# Substitutions in a minibinder designed against ZapA

The starting design was a 78-residue minibinder modelled against the cell division protein ZapA from a Bacillota bacterium. Its third strand ran alongside a strand of the target, and its first helix lay across the target's helices.

Target sequence: MGEDRNKVNVRIFGEEYTLKGRANPEYIKEIAHYVDAIMQEIKERNPKLASTQVAVLAAVNIADLYFTSRWNEKGWAAREKGDDKPEGGEE

Starting design: NNIEVEIEINDDGTITVTVEIKDDDGEGYLEVEAKLPPGASLEEILLQLARQLVIVLTYVVFYLLRKEREAAEAAAQQ

Predicted starting complex, target first:
């Protein structure tokens, strides 16, 4: 494993980043793609948002994913079945 | 695990913003680096930091969820 970290260059929401991690490079790229997709979706749904607001809402989206997954403790199998929440909350 | 932030003004005036999460050399480790052009305002630097923190947060969340799944699968096989 020569180097300790895998280096990946990615473009997320129009900005370039260098990511260095020990995970598989393809996995690191998937994380970057997921963030990009979330930010793009937020901007598409709310075109007037400033970039700062897009970042905040992306963070809220990720936090919601985490807590929803934890509350659905047994939901690891449900993730494979495409458990859905058709609407986000009214917050 | 620790989150560390570094902001450095380079010799050419560009600004490097680095967010790093430490994890004993495990797969939970990630470093995110971006460069801003010379003359970037404090507001632009803080925006860049916020975006990098979103990336780090996403990485951590997926890492933790994956570790939970792996542990559950291993326990089920024992």
């Amino acid at each position: 494993m020569g180097e300790d970290r895998n280096k990946v260059n990615v473009r997320i929401f129009g900005e370039e980043y260098t990511l260095k991690g020990r995970a598989n490079p393809e996995y690191i790229k998937e994380i970057a793609h997921y963030v990009d997709a979330i930010m793009q979706e937020i901007k598409e749904r709310n075109p007037k948002l400033a970039s700062t607001q897009v970042a905040v809402l992306a963070a809220v989206n990720i936090a919601d994913l985490y807590f929803t997954s934890r509350w659905n403790e047994k939901g690891w199998a449900a993730r494979e079945k495409g458990d859905d929440k058709p609407e986000g909350g009214e917050e | 695990n620790n989150i560390e932030v570094e902001i450095e003004i380079n010799d050419d005036g560009t600004i490097t913003v680095t967010v790093e999460i430490k994890d004993d050399d495990g797969e939970g480790y990630l470093e995110v680096e971006a460069k801003l052009p010379p003359g970037a305002s404090l507001e632009e630097i803080l925006l860049q930091l916020a975006r990098q923190l979103v990336i780090v947060l996403t990485y951590v969340v997926f890492y933790l969820l994956r570790k939970e799944r792996e542990a559950a699968e291993a326990a089920a096989q024992q």

The binder's strand made backbone hydrogen bonds to ZapA Thr18 and Lys20, while its helix met a largely hydrophobic surface that included ZapA Ile31, Val35 and Ile62. All structures and effects described here were computed, and none was measured. Each mutant was built on the best design so far, the current lead, and compared with it.

## Ile55Val

Ile55Val made predicted binding much weaker and was discarded. In the binder's helix, Ile55 had rested against ZapA Ile12 and Tyr17. The mutant could not be placed reliably on the target, but valine is one carbon shorter and may have left this hydrophobic site underfilled.

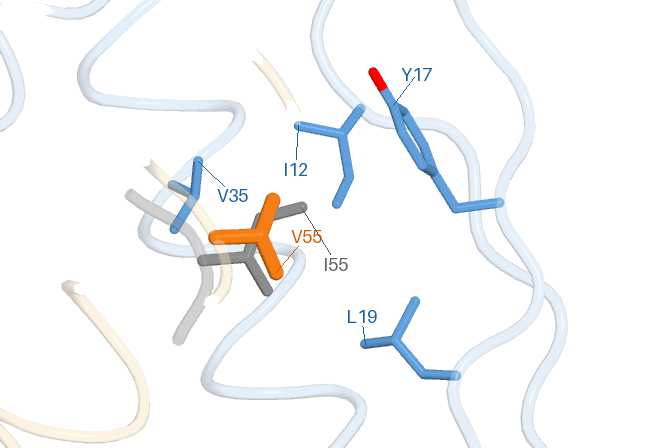
Ile55Val with ZapA Ile12, Tyr17, Leu19 and Val35, showing the old side chain in gray, the new one in orange and target residues in blue. Each close-up shows one of several predicted models, with close polar atoms joined by dashes; the discussion ignores those that don't recur across predictions.

## Glu31Arg

Predicted binding fell sharply with Glu31Arg, which was rejected. Glu31, on the binder's strand, had formed salt bridges with ZapA Arg5 and Lys20. Arginine probably replaced that attraction with repulsion, although no dependable model of the complex emerged.

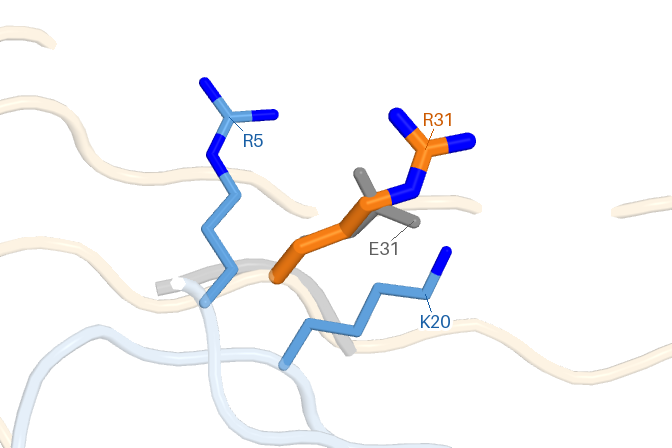
Glu31Arg with ZapA Arg5 and Lys20.

## Leu30Phe

Leu30Phe left predicted binding about the same, so leucine stayed. On the binder's strand, Leu30 had only grazed ZapA Leu19, Lys20 and Gly21. Phenylalanine made fuller contact with Leu19, with no evident benefit.

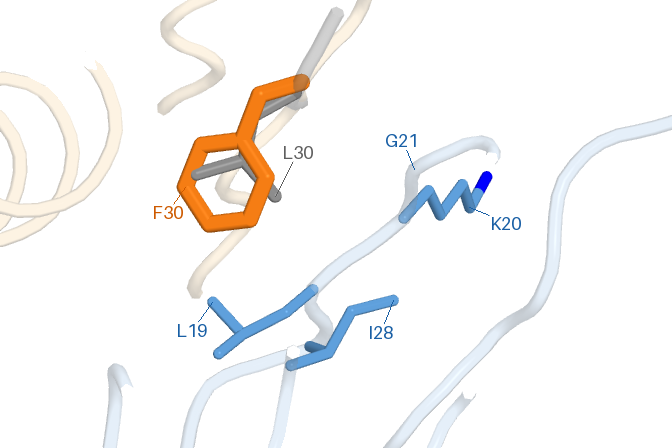
Leu30Phe with ZapA Leu19, Lys20, Gly21 and Ile28.

## Val32Thr

With Val32Thr, predicted binding was far weaker, and the mutant was dropped. The binder's strand residue Val32 had lain against ZapA Leu19, and the mutant's placement was uncertain. Threonine has nearly the shape of valine but replaces a methyl with a hydroxyl, which suggests that this contact needed to be nonpolar.

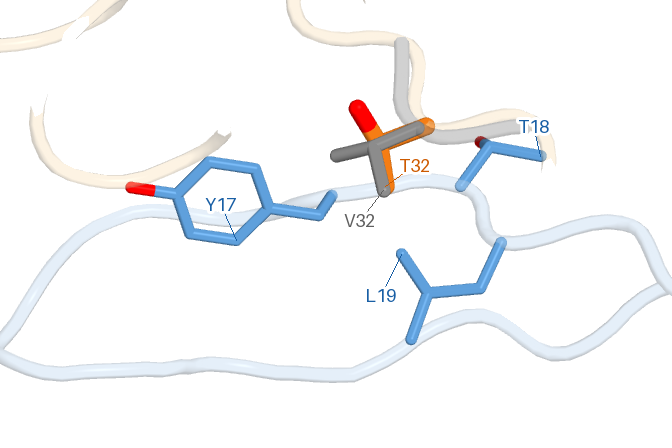
Val32Thr with ZapA Tyr17, Thr18 and Leu19.

## Tyr29Trp

Tyr29Trp weakened predicted binding and was not kept. Tyr29, on the binder's strand, had touched ZapA Arg5 and Gly21 and hydrogen-bonded to Arg5. Tryptophan kept the surface contacts and reached Lys20 too, but the hydrogen bond disappeared, as did the salt bridge from binder Glu31 to Arg5. ZapA Tyr27 also exchanged binder Arg66 for Phe62 as a partner. The lost polar interactions probably outweighed the added contact.

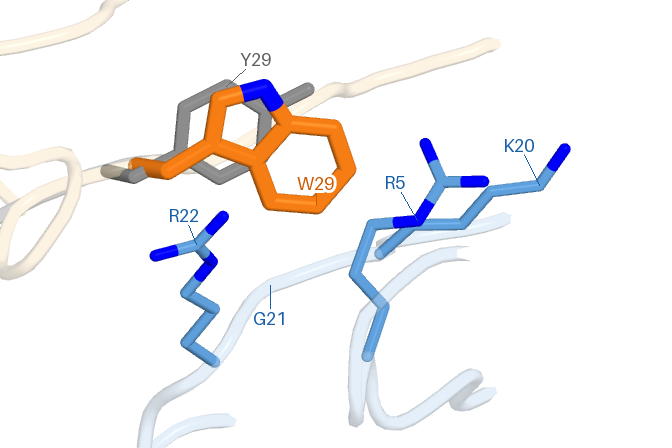
Tyr29Trp with ZapA Arg5, Lys20, Gly21 and Arg22.

## Leu30Glu

A large loss of predicted binding ruled out Leu30Glu, and the mutant had no well-defined position on the target. Although binder Leu30 made only light contacts, one was with the hydrophobic ZapA Leu19, plausibly a poor neighbour for a carboxylate.

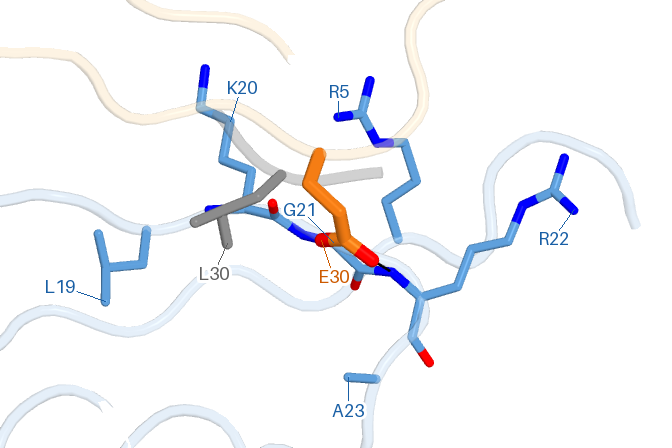
Leu30Glu with ZapA Arg5, Leu19, Lys20, Gly21, Arg22 and Ala23.

## Leu30Asp

Leu30Asp gave much weaker predicted binding and was set aside. As with glutamate, no reliable complex was obtained. Aspartate put a charge where leucine had brushed ZapA Leu19, and its low preference for strands may have added to the cost.

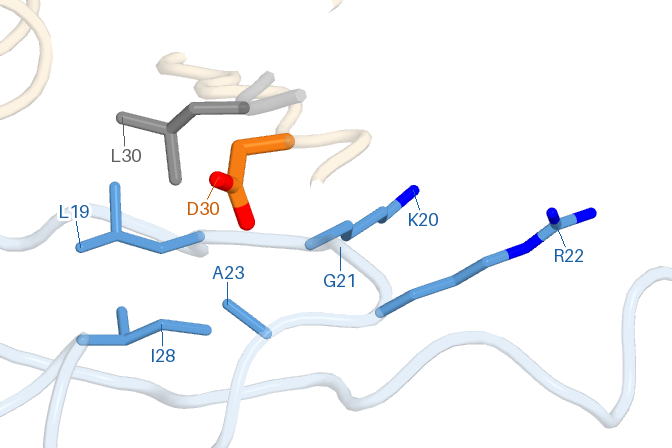
Leu30Asp with ZapA Leu19, Lys20, Gly21, Arg22, Ala23 and Ile28.

## Tyr29Phe

Predicted binding was weaker for Tyr29Phe, so tyrosine remained. Phenylalanine keeps the ring but lacks the hydroxyl available for hydrogen bonding to ZapA Arg5. The mutant's placement was doubtful, yet together with tryptophan it suggested that a polar link to Arg5 mattered more than aromatic surface.

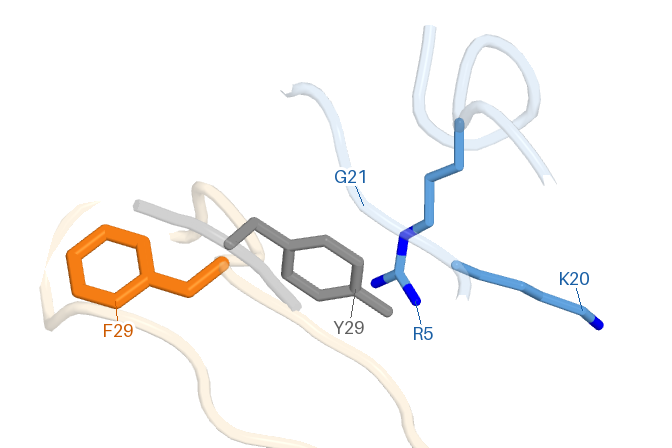
Tyr29Phe with ZapA Arg5, Lys20 and Gly21.

## Glu31His

Glu31His greatly weakened predicted binding and was discarded. The model could not settle on an arrangement for the complex. Histidine is mostly neutral and cannot reproduce glutamate's salt bridges to ZapA Arg5 and Lys20, so removing the negative charge appeared costly even without reversing it.

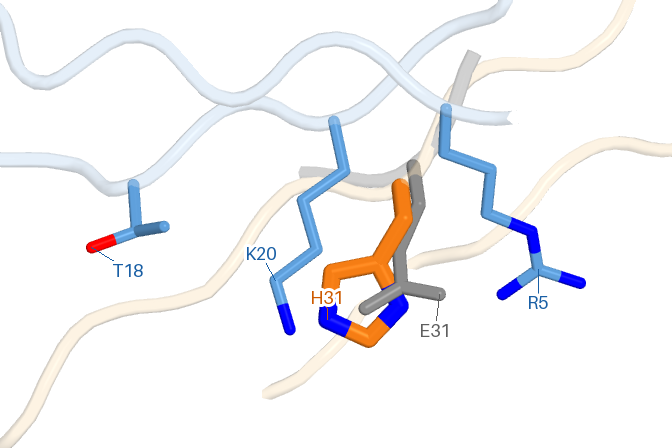
Glu31His with ZapA Arg5, Thr18 and Lys20.

## Tyr29Glu

Tyr29Glu made predicted binding much stronger and became the current lead. A salt bridge to ZapA Arg5 replaced tyrosine's hydrogen bond and ring contacts, while binder Arg66 loosened its contact with ZapA Tyr27. With Glu29 and Glu31 on the same face of the binder's strand, Arg5 now had two acidic partners, a likely source of the gain.

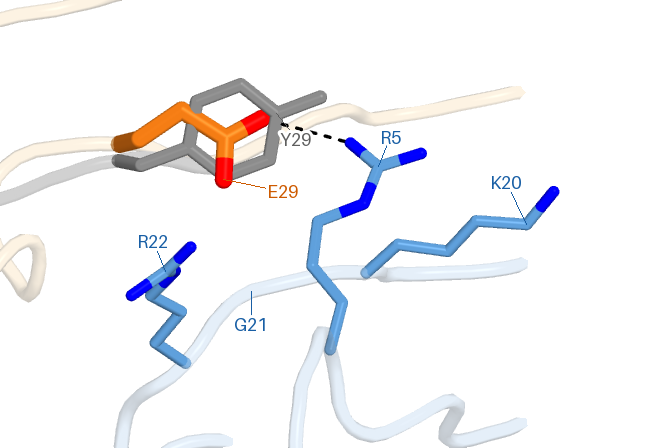
Tyr29Glu with ZapA Arg5, Lys20, Gly21 and Arg22.

## Arg66Pro

Predicted binding became far weaker with Arg66Pro, and the Tyr29Glu design remained the current lead. Arg66, in the binder's helix, had only skimmed ZapA Tyr27, and proline made no consistent target contact.

The larger changes were remote. Binder Glu29 and Glu31 lost their salt bridges to ZapA Arg5 and Lys20, respectively, and binder Glu27 left ZapA Ala23. Instead, binder Glu20 paired with Arg5, and binder Asp23 and Glu27 with ZapA Arg22. Proline lacks the backbone NH needed for helical hydrogen bonding, so it may have distorted the helix and shifted the whole binder.

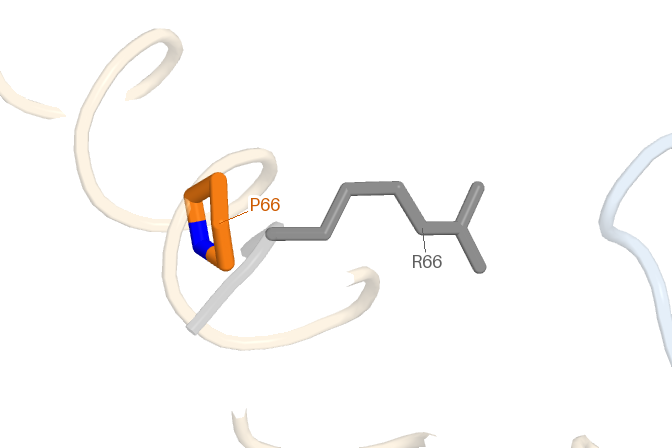
Arg66Pro, with the old binder superimposed on the new pose and no target residue near enough to draw.

## Leu30Trp

Leu30Trp was rejected for much weaker predicted binding. In the current lead, binder Leu30 lay lightly against ZapA Leu19 and Lys20. The mutant gave no trustworthy complex, but tryptophan's double ring may have been too bulky for a space that had earlier accepted phenylalanine.

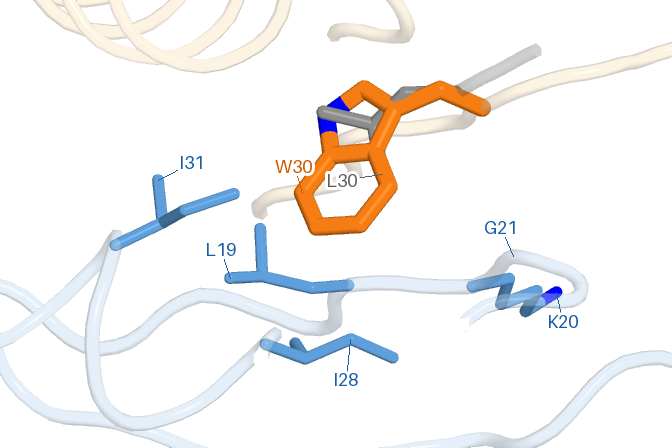
Leu30Trp with ZapA Leu19, Lys20, Gly21, Ile28 and Ile31.

## Leu30Tyr

For Leu30Tyr, predicted binding dropped steeply, and leucine was retained. The mutant's position on the target was unresolved. Tyrosine's hydroxyl may have been too polar or too long for the space beside ZapA Leu19, although the comparison with phenylalanine was imperfect because that mutant had lacked Glu29.

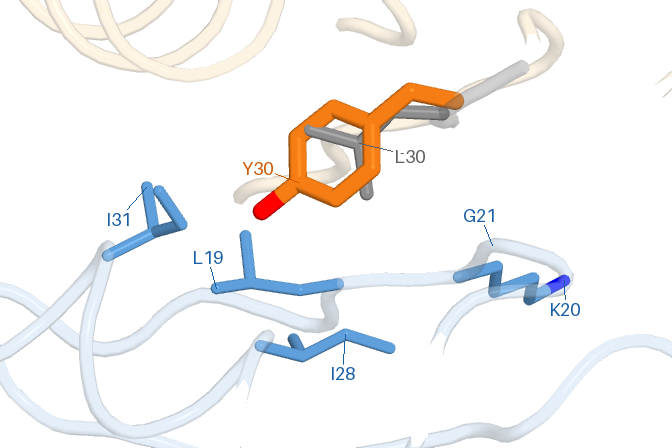
Leu30Tyr with ZapA Leu19, Lys20, Gly21, Ile28 and Ile31.

## Leu30Val

Leu30Val led to far weaker predicted binding and was not adopted. Valine retained a faint contact with ZapA Lys20 but no longer reached Leu19, while binder Glu33 gained a salt bridge to Lys20. These small changes did not explain so large a loss. One possibility is that leucine's length also supported the binder's own fold.

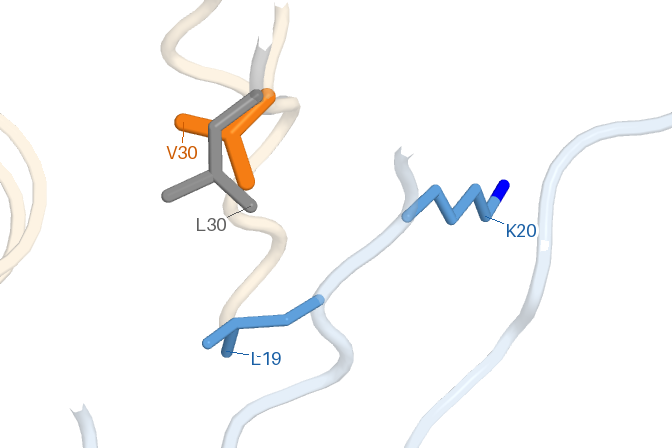
Leu30Val with ZapA Leu19 and Lys20.

## Ile55Ala

Much weaker predicted binding followed Ile55Ala, which was dropped. Alanine removed most of the binder side chain that had met ZapA Ile12 and Tyr17, and the complex could not be modelled with confidence. As with valine, the likely problem was unfilled hydrophobic space.

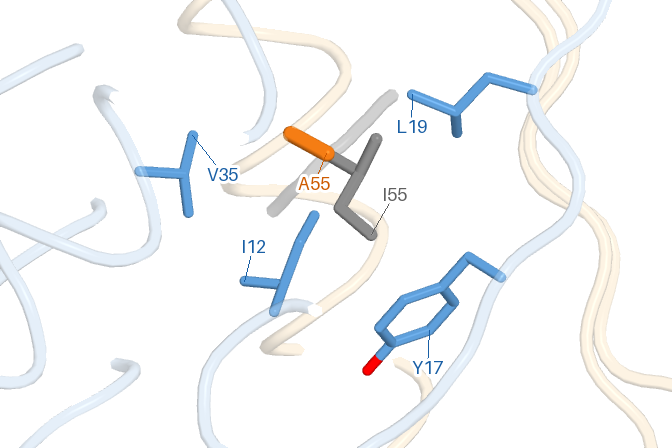
Ile55Ala with ZapA Ile12, Tyr17, Leu19 and Val35.

## Asp25Phe

Asp25Phe substantially weakened predicted binding, leaving the current lead unchanged. Asp25 sat in a binder loop, in marginal contact with ZapA Arg22, and phenylalanine found no stable partner on the target. The contacts did little to explain the result, though aspartate may have helped shape the loop or attracted the arginine from a distance.

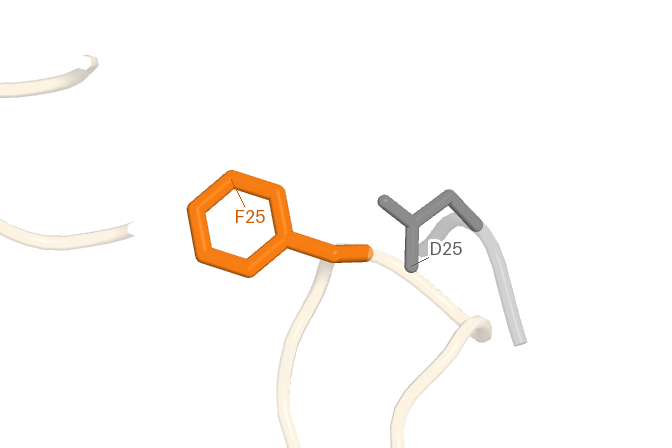
Asp25Phe, with no target residue near enough to draw.

## Leu47Ala

Predicted binding was stronger with Leu47Ala, and the double mutant Tyr29Glu/Leu47Ala became the current lead. In the binder's helix, Leu47 had pressed against ZapA Ser51 and Thr52, which alanine only brushed.

Nearby, binder Gln48 gained contact with ZapA Tyr17. Binder Arg51 gave up its contact and salt bridge with ZapA Glu15, instead meeting ZapA Phe13 and hydrogen-bonding to Ser51. Removing a bulky nonpolar group from beside two small polar residues may have made room for this rearrangement.

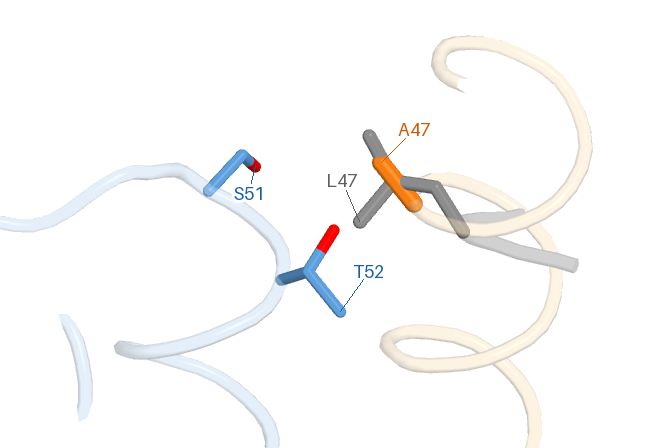
Leu47Ala with ZapA Ser51 and Thr52.

## Glu29Tyr

Glu29Tyr weakened predicted binding, so glutamate was kept. The restored tyrosine again touched and hydrogen-bonded to ZapA Arg5, but the salt bridge was gone, and binder Glu27 lost contact with ZapA Ala23. The advantage of an acid at this strand position therefore held with Ala47 present.

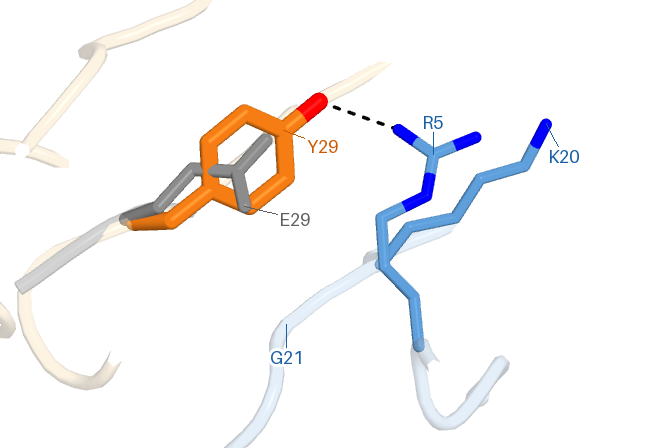
Glu29Tyr with ZapA Arg5, Lys20 and Gly21.

## What the predictions favor against ZapA

The best design was Tyr29Glu/Leu47Ala, with a confidently modelled interface and much stronger predicted binding than the starting design.

Final design: NNIEVEIEINDDGTITVTVEIKDDDGEGELEVEAKLPPGASLEEILAQLARQLVIVLTYVVFYLLRKEREAAEAAAQQ

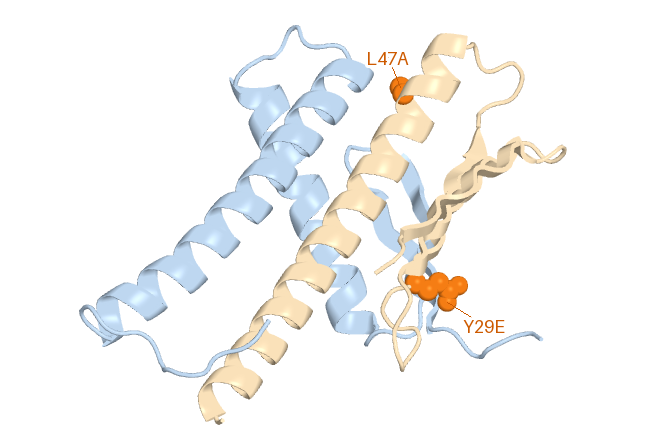
The final complex, with ZapA in pale blue, the binder in pale orange and the side chains that differ from the start as orange spheres.

Along the binder's strand, the predictions favor glutamates at positions 29 and 31, facing ZapA Arg5 and, for Glu31, Lys20. On the other face, they favor nonpolar residues near ZapA Leu19: valine at position 32, and leucine or phenylalanine at position 30.

In the binder's helix, they favor isoleucine over shorter residues at position 55, against ZapA Ile12 and Tyr17, and alanine over leucine at position 47, beside ZapA Ser51 and Thr52. Binder Val54, Leu57, Thr58, Tyr59, Val61, Phe62, Leu64 and Leu65 covered the target's helices, and binder Glu68 and Arg69 formed salt bridges with ZapA Arg70 and Glu73. None of those residues was varied, so their individual contributions remain unknown.

The predictions argue against losing either strand glutamate, adding polarity at binder positions 30 or 32, or making position 30 as small as valine or as large as tryptophan. They also disfavor proline at helix position 66 and phenylalanine at loop position 25, even though the original residues there scarcely met the target.